# Tuning a helical minibinder against a Thermoproteus inosine/xanthosine triphosphatase

The starting design is an 82-residue minibinder that lays its second helix across an inosine/xanthosine triphosphatase from Thermoproteus, with its third helix alongside. All structures and binding effects here are predicted by computer, and none comes from a bench measurement.

Target sequence: MKVCIATSNKAKIEGVLGALKRIGLRGEIETTAWPQDVVPMTLEETVQGAIRRAVSSRRGDCLGVGVEAGFFTAAGVHFGVHVAAVYDGALIAVGASQAFQISEEEYLAFDKRGRGVLAELGTDREKGLVSALTNGAIVRRQLVEEAVYFALVSYMHLSGLKWSR

Starting binder: MKTKKEVLEEAKKIIKEIEKNLEKAKKTKDKKKKQEYKDEVNKLMNDLILLIYEYAGNPYETELVRKLQKIAKKLKKELDKI

Modelled complex:
């Protein structure tokens, strides 16, 4: 199966590969460039960002995959999360990584200065914010893998496909 | 943010263009032209899906979203038969 993703980020590419392996699928990955967007600051925007990336990445009959890192607020608490979407030409299915709390200062910084805040926190776009929070015990690739894994699980469920395990 | 009426009108235009290109793809015997019509259907399907999900953020308008998703599934099945 051919999988299309609009990114040059290694954490995203490796996370997609890991998720495919876990679900028992083989795929070739095609990558394209994606223009840098503002950081999504709501869950709605994060999900829509993942969907737009998945739709835009699809060429021919490949499975389009989009991954978006963003933030949201619930009950006055700020969270970081990765959302993934998969797209087969008609069906969108979505999954998310674990969410984790961030400070209000960090939330406002990302809102105002975007992904440049990662460097201020001693990390980068490959390792991710989660690496700074866990001193490298968990890295971005792992969150991408979880989000994509659950997007694929949702896709199989909504399509009526049987999950092999 | 688009209204329900605007979304429905835009969706109808996209669906008509998809159906037109599906019909042309079915009738043509030229393999290159057939693929060009199928490629156009795929592009139009992408437009339709983006329109649906941009509107789907409205929690009280799920009926239109479901109807359009069902139409998209049907059109995809027709495309796959060609």
């Amino acid at each position: 199966m051919k999988v299309c993703i609009a990114t040059s980020n290694k954490a995203k590419i490796e996370g997609v590969l890991g998720a495919l392996k876990r679900i028992g699928l083989r795929g070739e990955i095609e990558t394209t460039a994606w223009p840098q967007d503002v950081v999504p600051m709501t869950l709605e925007e994060t999900v829509q960002g993942a969907i737009r990336r998945a739709v835009s990445s699809r060429r021919g009959d490949c499975l389009g995959v989009g991954v978006e890192a963003g933030f949201f607020t619930a009950a006055g608490v700020h969270f970081g999360v990765h959302v993934a979407a998969v797209y087969d030409g008609a069906l969108i299915a979505v999954g998310a990584s674990q969410a984790f709390q961030i400070s209000e200062e960090e939330y406002l910084a990302f809102d105002k200065r975007g992904r440049g805040v990662l460097a201020e926190l001693g990390t980068d776009r490959e390792k991710g914010l989660v690496s700074a929070l866990t001193n490298g015990a968990i890295v971005r690739r792992q969150l991408v893998e979880e989000a994509v894994y659950f997007a694929l699980v949702s896709y199989m469920h909504l399509s009526g496909l049987k999950w092999s395990r | 943010m688009k209204t329900k009426k605007e979304v429905l009108e835009e969706a109808k235009k996209i669906i008509k263009e998809i159906e037109k290109n599906l019909e042309k793809a079915k009738k043509t015997k030229d393999k290159k032209k057939k693929q060009e019509y199928k490629d156009e259907v795929n592009k139009l399907m992408n437009d339709l899906i983006l329109l649906i999900y941009e509107y789907a953020g409205n929690p009280y308008e799920t009926e239109l979203v479901r109807k359009l998703q069902k139409i998209a599934k049907k059109l995809k099945k027709e495309l796959d038969k060609i």

On binder helix 2, N42 hydrogen-bonds to target R58, and M45 rests on target A90. Binder N46 meets target V55 and hydrogen-bonds to Y87, while binder I49 lies against Y87, A90 and I92. Further along, binder L50 covers target R52 and V55, and binder Y53 contacts I51 and I92 and makes a backbone hydrogen bond with Q48. From helix 3, binder K76 reaches target G89 and A90, close to the like charge of R58.

Mutations always refer to the binder, and each mutant is built on and compared with the best design so far.

## Mutant 1: I49T + Y53F + L68G

The modelled interface improves, and all three mutations are carried forward. T49 gives up isoleucine's contacts with target A90 and I92, but meets V55 and hydrogen-bonds to Y87. Threonine keeps the branched shape while adding a hydroxyl, which may suit a neighbouring tyrosine.

F53 lies against target Q48 and I51, without the earlier backbone bond or I92 contact. Position 68, in helix 3, has no lasting target contact either way. Binder M45 and N46 also gain hydrogen bonds involving the backbone, to target Y87 and R58 respectively. No single mutation can take the credit.

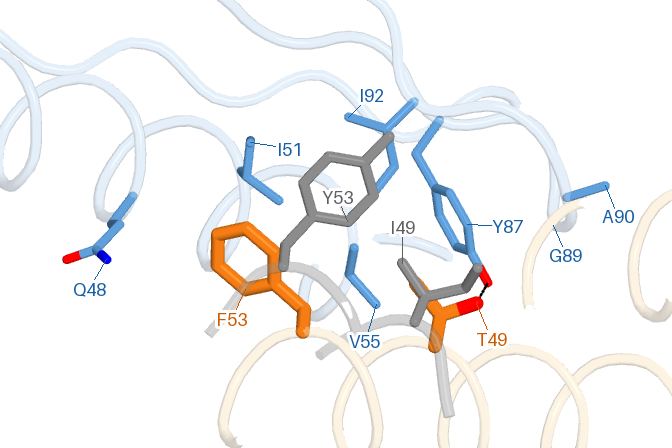
I49T and Y53F near target Q48, I51, V55, Y87 and I92, with old side chains in gray, new ones in orange and target residues in blue. Each close-up shows one of several predicted models, with close polar atoms joined by dashes; the text counts only contacts that most of the models share.

## Mutant 2: N42R + F53W + E54D

With these three, the modelled interface deteriorates. R42 trades a hydrogen bond to target R58 for a salt bridge with D61. W53 reaches target I92 as well as I51, and D54 keeps the salt bridge to R52. That sounds productive, but binder N46 loses its bonds to target R58, and M45 its bond to Y87. Those losses may outweigh the gains.

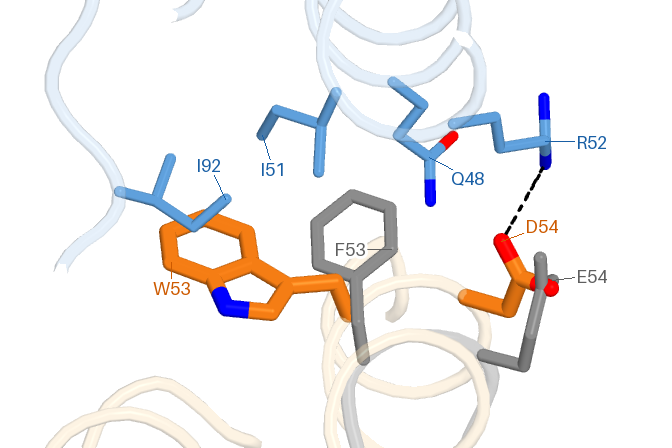
F53W and E54D beside target Q48, I51, R52 and I92.

## Mutant 3: L50F + F53I + A72N

The modelled interface is essentially unchanged, so the mutant is not kept. F50 touches target V55 as leucine did, while I53 leaves Q48 and I51 for V55. In helix 3, N72 stays against target A90 and adds a hydrogen bond to the G89 backbone. Gains and losses could be cancelling, so this does not show that each mutation is harmless alone.

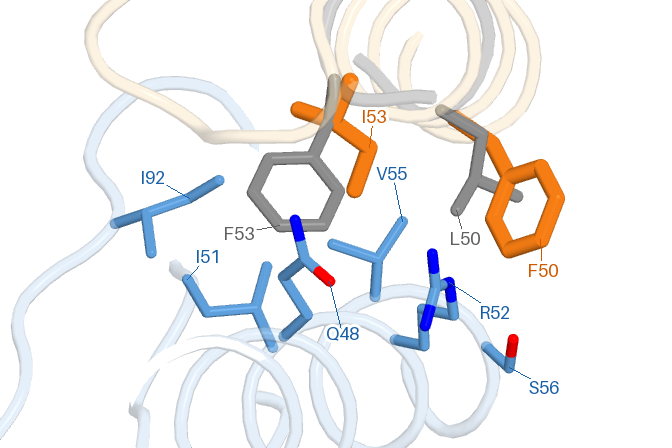
F53I and L50F with target Q48, I51, R52, V55 and I92.

## Mutant 4: N46Q

One extra methylene makes the modelled interface deteriorate. N46 hydrogen-bonds to target Y87 and to R58, including its backbone. Q46 lies against V55 and Y87 without those bonds, and binder N42 loses its hold on R58 too. The amide is the same, so its reach is probably what matters.

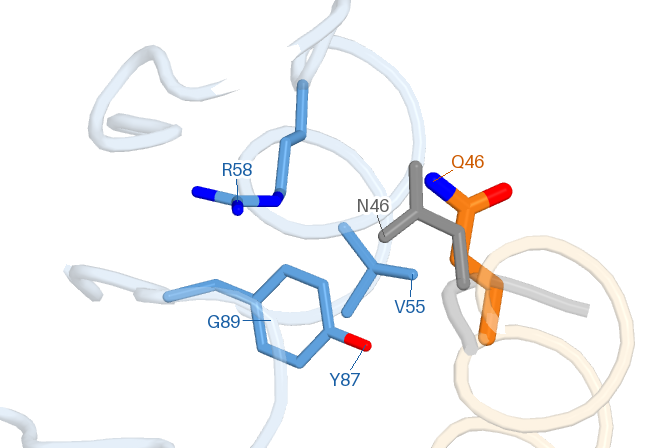
N46Q among target V55, R58, Y87 and G89.

## Mutant 5: K67E

Reversing this charge leaves the modelled interface about level, and K67 stays. Neither side chain at this helix 3 position makes a steady contact with the target, which fits the lack of effect.

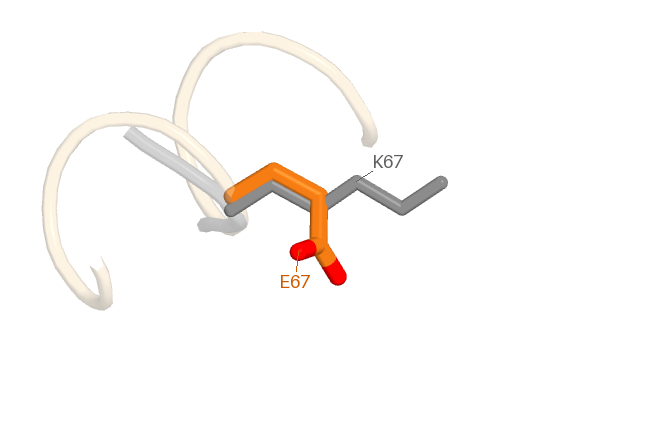
K67E, with no target residue near enough to draw.

## Mutant 6: A72F

The modelled interface deteriorates sharply. Alanine and phenylalanine both touch target A90, so the contacts alone don't explain it. Plausibly, helix 3 sits too close to this target loop to accommodate a rigid ring.

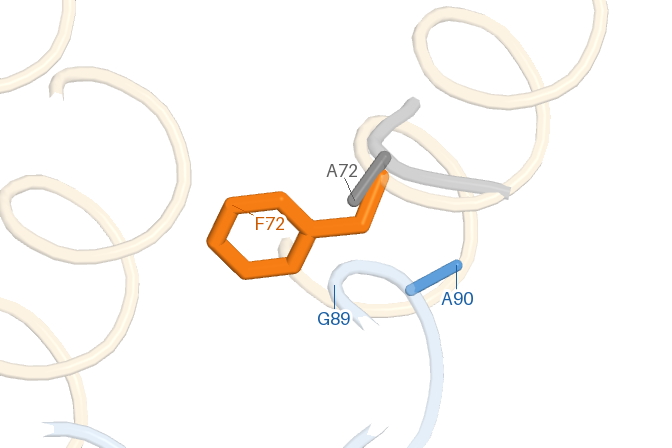
A72F next to target G89 and A90.

## Mutant 7: N42D + E54D + K73I

Here the modelled interface improves, making this the best design so far. D42 only grazes target R58, though its negative charge complements the arginine. The shorter D54 preserves the salt bridge to target R52. In helix 3, K73 hardly reached target A90, whereas I73 settles against L91, a natural hydrophobic pairing.

Binder M45, N46 and L50 regain contacts with target A90, V55 and R52 respectively. N46 loses its bonds to R58, so these are evidently dispensable in this setting. The three mutations remain unseparated, and E54D also appeared in the weaker mutant 2.

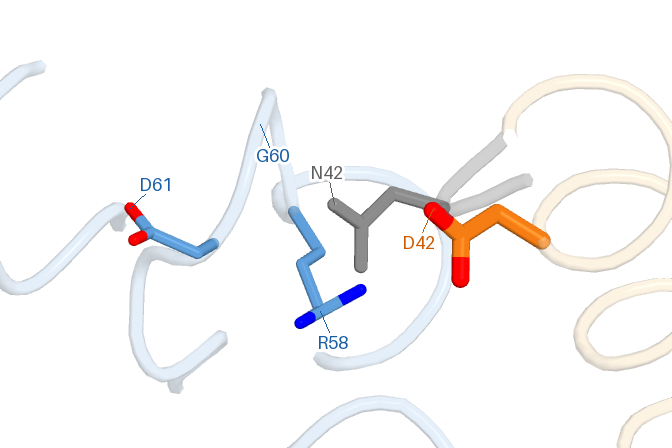
N42D near target R58, G60 and D61.

## Mutant 8: L50I + A56V + A72V

This combination causes the modelled interface to deteriorate. I50 keeps target V55 but loses R52, perhaps because branching nearer the backbone changes its reach. V56, in the loop after helix 2, just brushes target Q48, where alanine had no regular contact. V72 still meets target A90, but binder I73 now touches that residue and M45 no longer does, suggesting a small shift in seating.

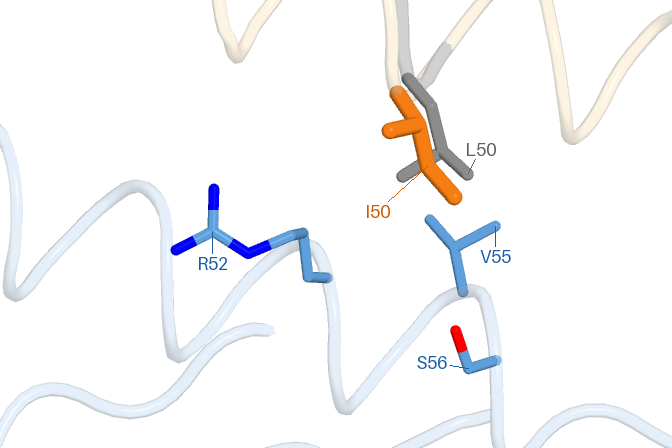
L50I beside target R52, V55 and S56.

## Mutant 9: N58D

The modelled interface improves, and D58 joins the best design so far. This binder loop position has no stable target contact before or after, so the contacts offer no explanation. Longer-range electrostatics or a change in the loop's preferred shape are possibilities only.

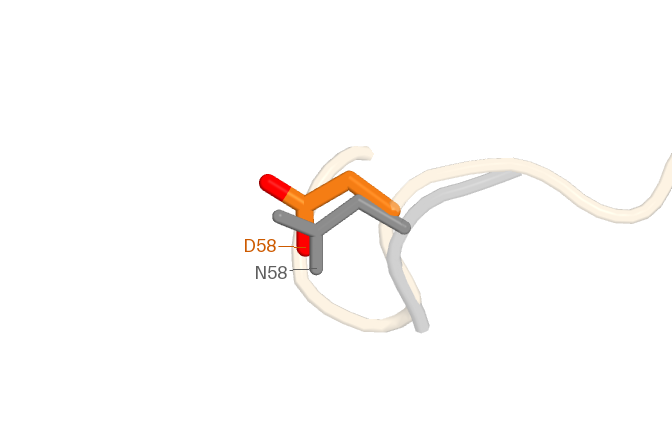
N58D, with no target residue within drawing distance.

## Mutant 10: L8E + N46Q + F53R

A large deterioration of the modelled interface follows. In the current design, F53 contacts target I51 and I92 and makes a backbone bond with Q48, whereas R53 retains only I51. Q46 bonds to the target R58 backbone but again lacks the hydrogen bond to Y87. Binder Q69 loses its bond to the target I92 backbone, and a new salt bridge from binder D42 to target R58 does not rescue the design.

E8, in helix 1, is away from the target, but replacing leucine with a charge could disturb the binder's own fold.

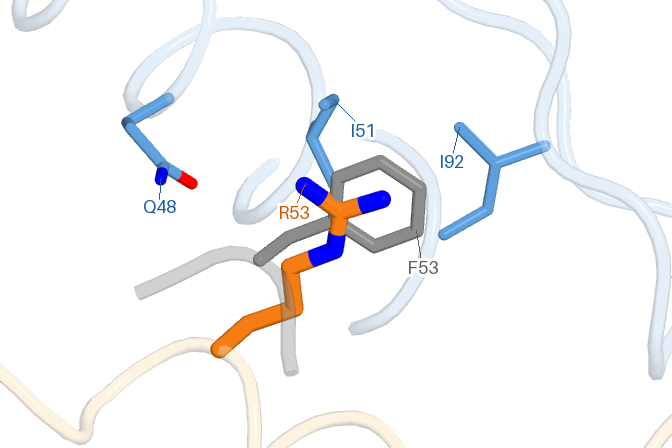
F53R with target Q48, I51 and I92.

## Mutant 11: M45F + L50Y + Q69R

The modelled interface deteriorates badly, and the binder can no longer be placed with confidence. Beforehand, M45 rests on target A90, L50 covers R52 and V55, and Q69 hydrogen-bonds to the backbone of A90 and I92. All three replacements are larger, and arginine's side chain cannot accept hydrogen bonds as glutamine's can. Crowding or lost backbone bonding could be responsible.

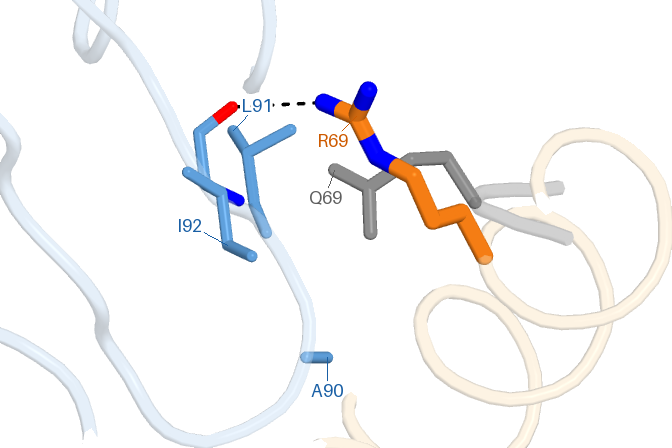
Q69R alongside target A90, L91 and I92.

## Mutant 12: T49K

This single mutation is enough for the modelled interface to deteriorate severely, leaving no reliable binding position. T49 now nestles against target Y87 and I92, in the middle of the site. Lysine would bring a long, charged chain onto a largely nonpolar surface, which likely explains why it fares so much worse than compact threonine.

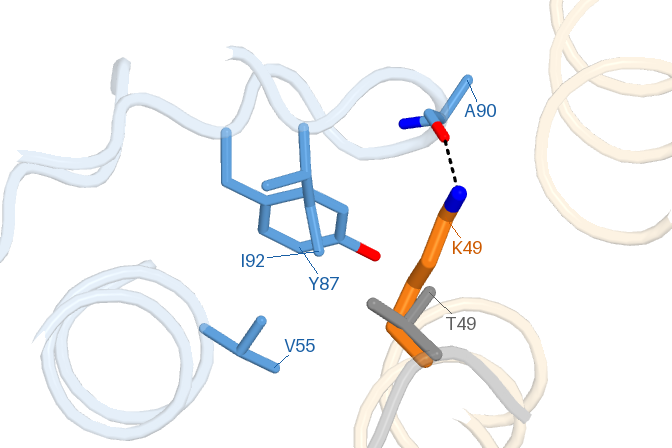
T49K among target V55, Y87, A90 and I92.

## Mutant 13: P59L + Q69M + I73L

The modelled interface deteriorates greatly, and the predicted placement becomes uncertain. Binder P59 only skims target E44, though proline may help shape its loop. I73 had been against target L91. Methionine resembles Q69 in length but lacks an amide for bonding to the target's A90 and I92 backbone. Both mutants that replace Q69 lose a dependable pose, which points to that residue without isolating it.

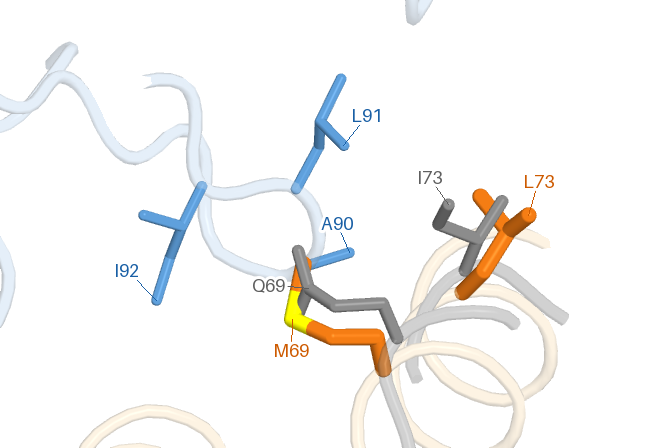
Q69M and I73L beside target A90, L91 and I92.

## Mutant 14: D54W + Y55L + P59Y

Together, these make the modelled interface deteriorate heavily. W54 gives up the salt bridge with target R52 for a glancing touch on Q48. In the binder loop, L55 and Y59 lose their predecessors' faint contacts with target Q48 and E44. The missing charge pair is the most obvious suspect, although the loop changes may contribute.

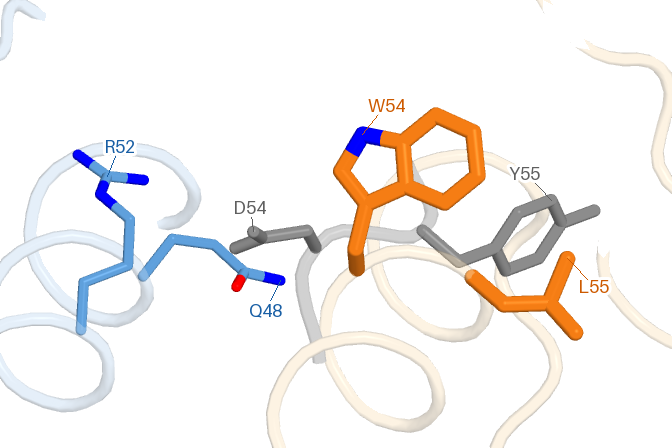
D54W and Y55L near target Q48 and R52.

## Mutant 15: L50F

Taken alone, this mutation makes the modelled interface deteriorate steeply. F50 touches target R52 and V55 just as leucine does, so any penalty presumably lies in the quality of the fit. The same mutation was tolerated in mutant 3, on an earlier design and with a smaller residue at binder position 53, which may have left room for the ring.

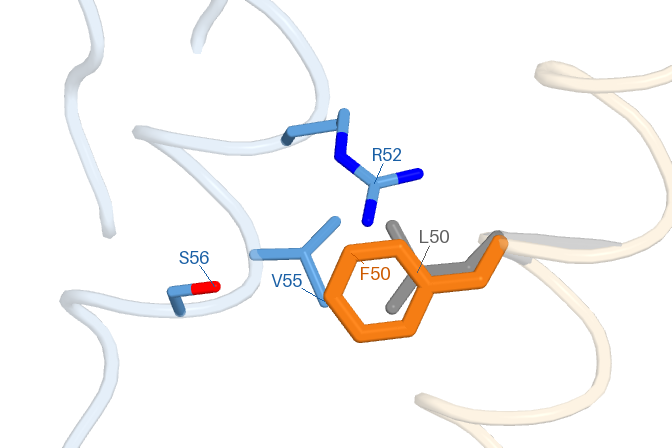
L50F against target R52, V55 and S56.

## Mutant 16: N46L

The modelled interface suffers a major deterioration, with no trustworthy arrangement of the two proteins. N46 touches target V55 and hydrogen-bonds to Y87. Leucine has a similar shape, but its side chain cannot make that bond. Along with both glutamine mutants, this suggests that the position needs a polar group at asparagine's length.

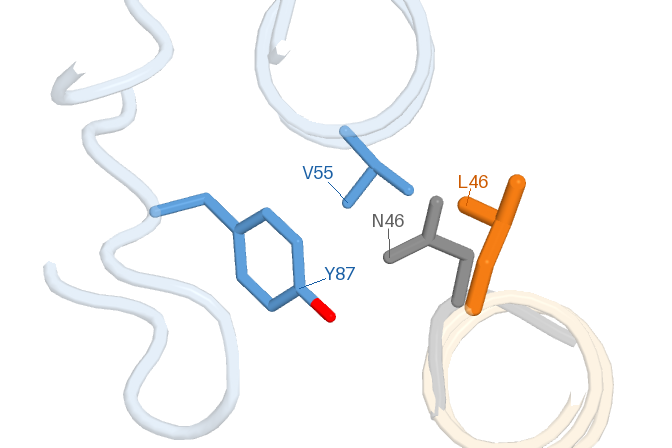
N46L by target V55 and Y87.

## Mutant 17: F53Y

Restoring the original tyrosine makes the modelled interface deteriorate. Both rings contact target I51 and I92, and both residues make the backbone bond with Q48. The added hydroxyl gains no partner on the target and may be costly to shield from water near two isoleucines. This supports a contribution from Y53F in mutant 1.

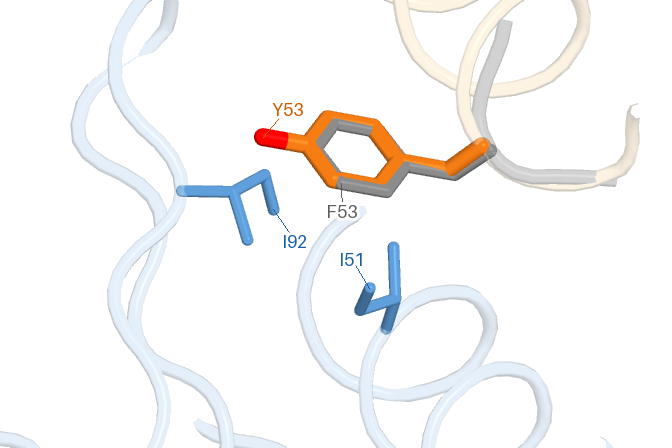
F53Y next to target I51 and I92.

## Mutant 18: A72V

The modelled interface deteriorates by a wide margin. V72 still touches target A90, but as in mutant 8, binder I73 gains that contact while M45 loses it. Hydrophobic bulk here appears to unseat the binder. Size cannot be the whole story, since asparagine was tolerated in mutant 3, possibly helped by its bond to the target G89 backbone.

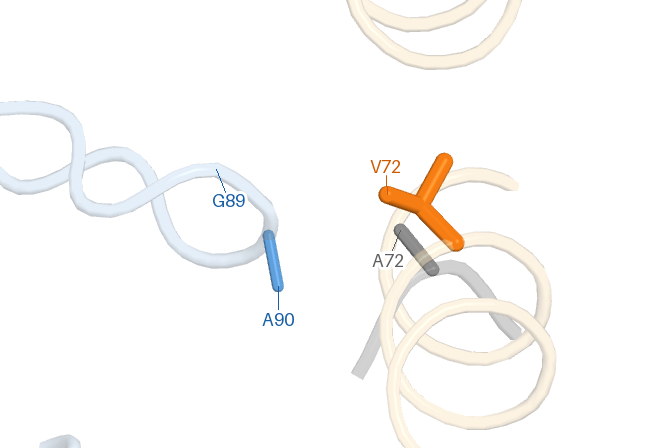
A72V beside target G89 and A90.

## What this target wants from a binder

The best design overall is mutant 9, which carries N42D + I49T + Y53F + E54D + N58D + L68G + K73I. Its interface is confidently predicted and far better in the model than the starting one.

Final binder: MKTKKEVLEEAKKIIKEIEKNLEKAKKTKDKKKKQEYKDEVDKLMNDLTLLIFDYAGDPYETELVRKGQKIAIKLKKELDKI

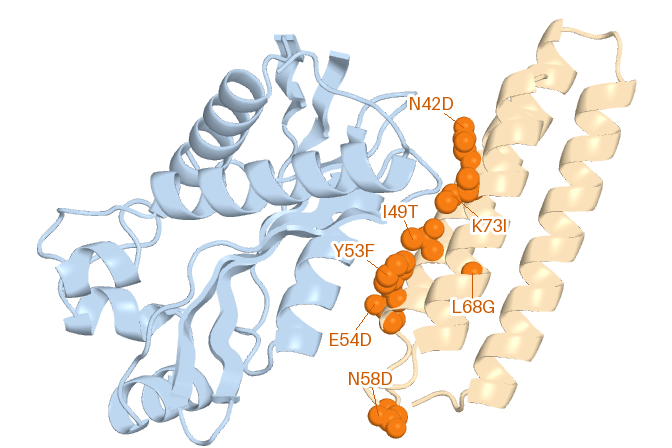
The final complex, with the target in pale blue, the binder in pale orange and side chains that differ from the start as orange spheres.

Along binder helix 2, the predictions favor closely fitted side chains. These are asparagine at 46 to hydrogen-bond with target Y87, compact threonine at 49 against Y87 and I92, leucine at 50 over R52 and V55, and phenylalanine at 53 on I51 and I92. An acid at binder 54 pairs with target R52, although its value is never tested alone.

Against the target's A90 to I92 stretch, they favor alanine at binder 72. With less direct evidence, they also favor M45 on target A90, Q69 bonding to the backbone, and I73 on L91. Binder D58 helps without any evident contact.

The predictions disfavor a longer or nonpolar residue at binder 46, lysine at 49, a ring at 50 alongside F53, a hydroxyl on the ring at 53, and hydrophobic bulk at 72. On this surface, keeping the same contact partners does not guarantee an equally good modelled fit.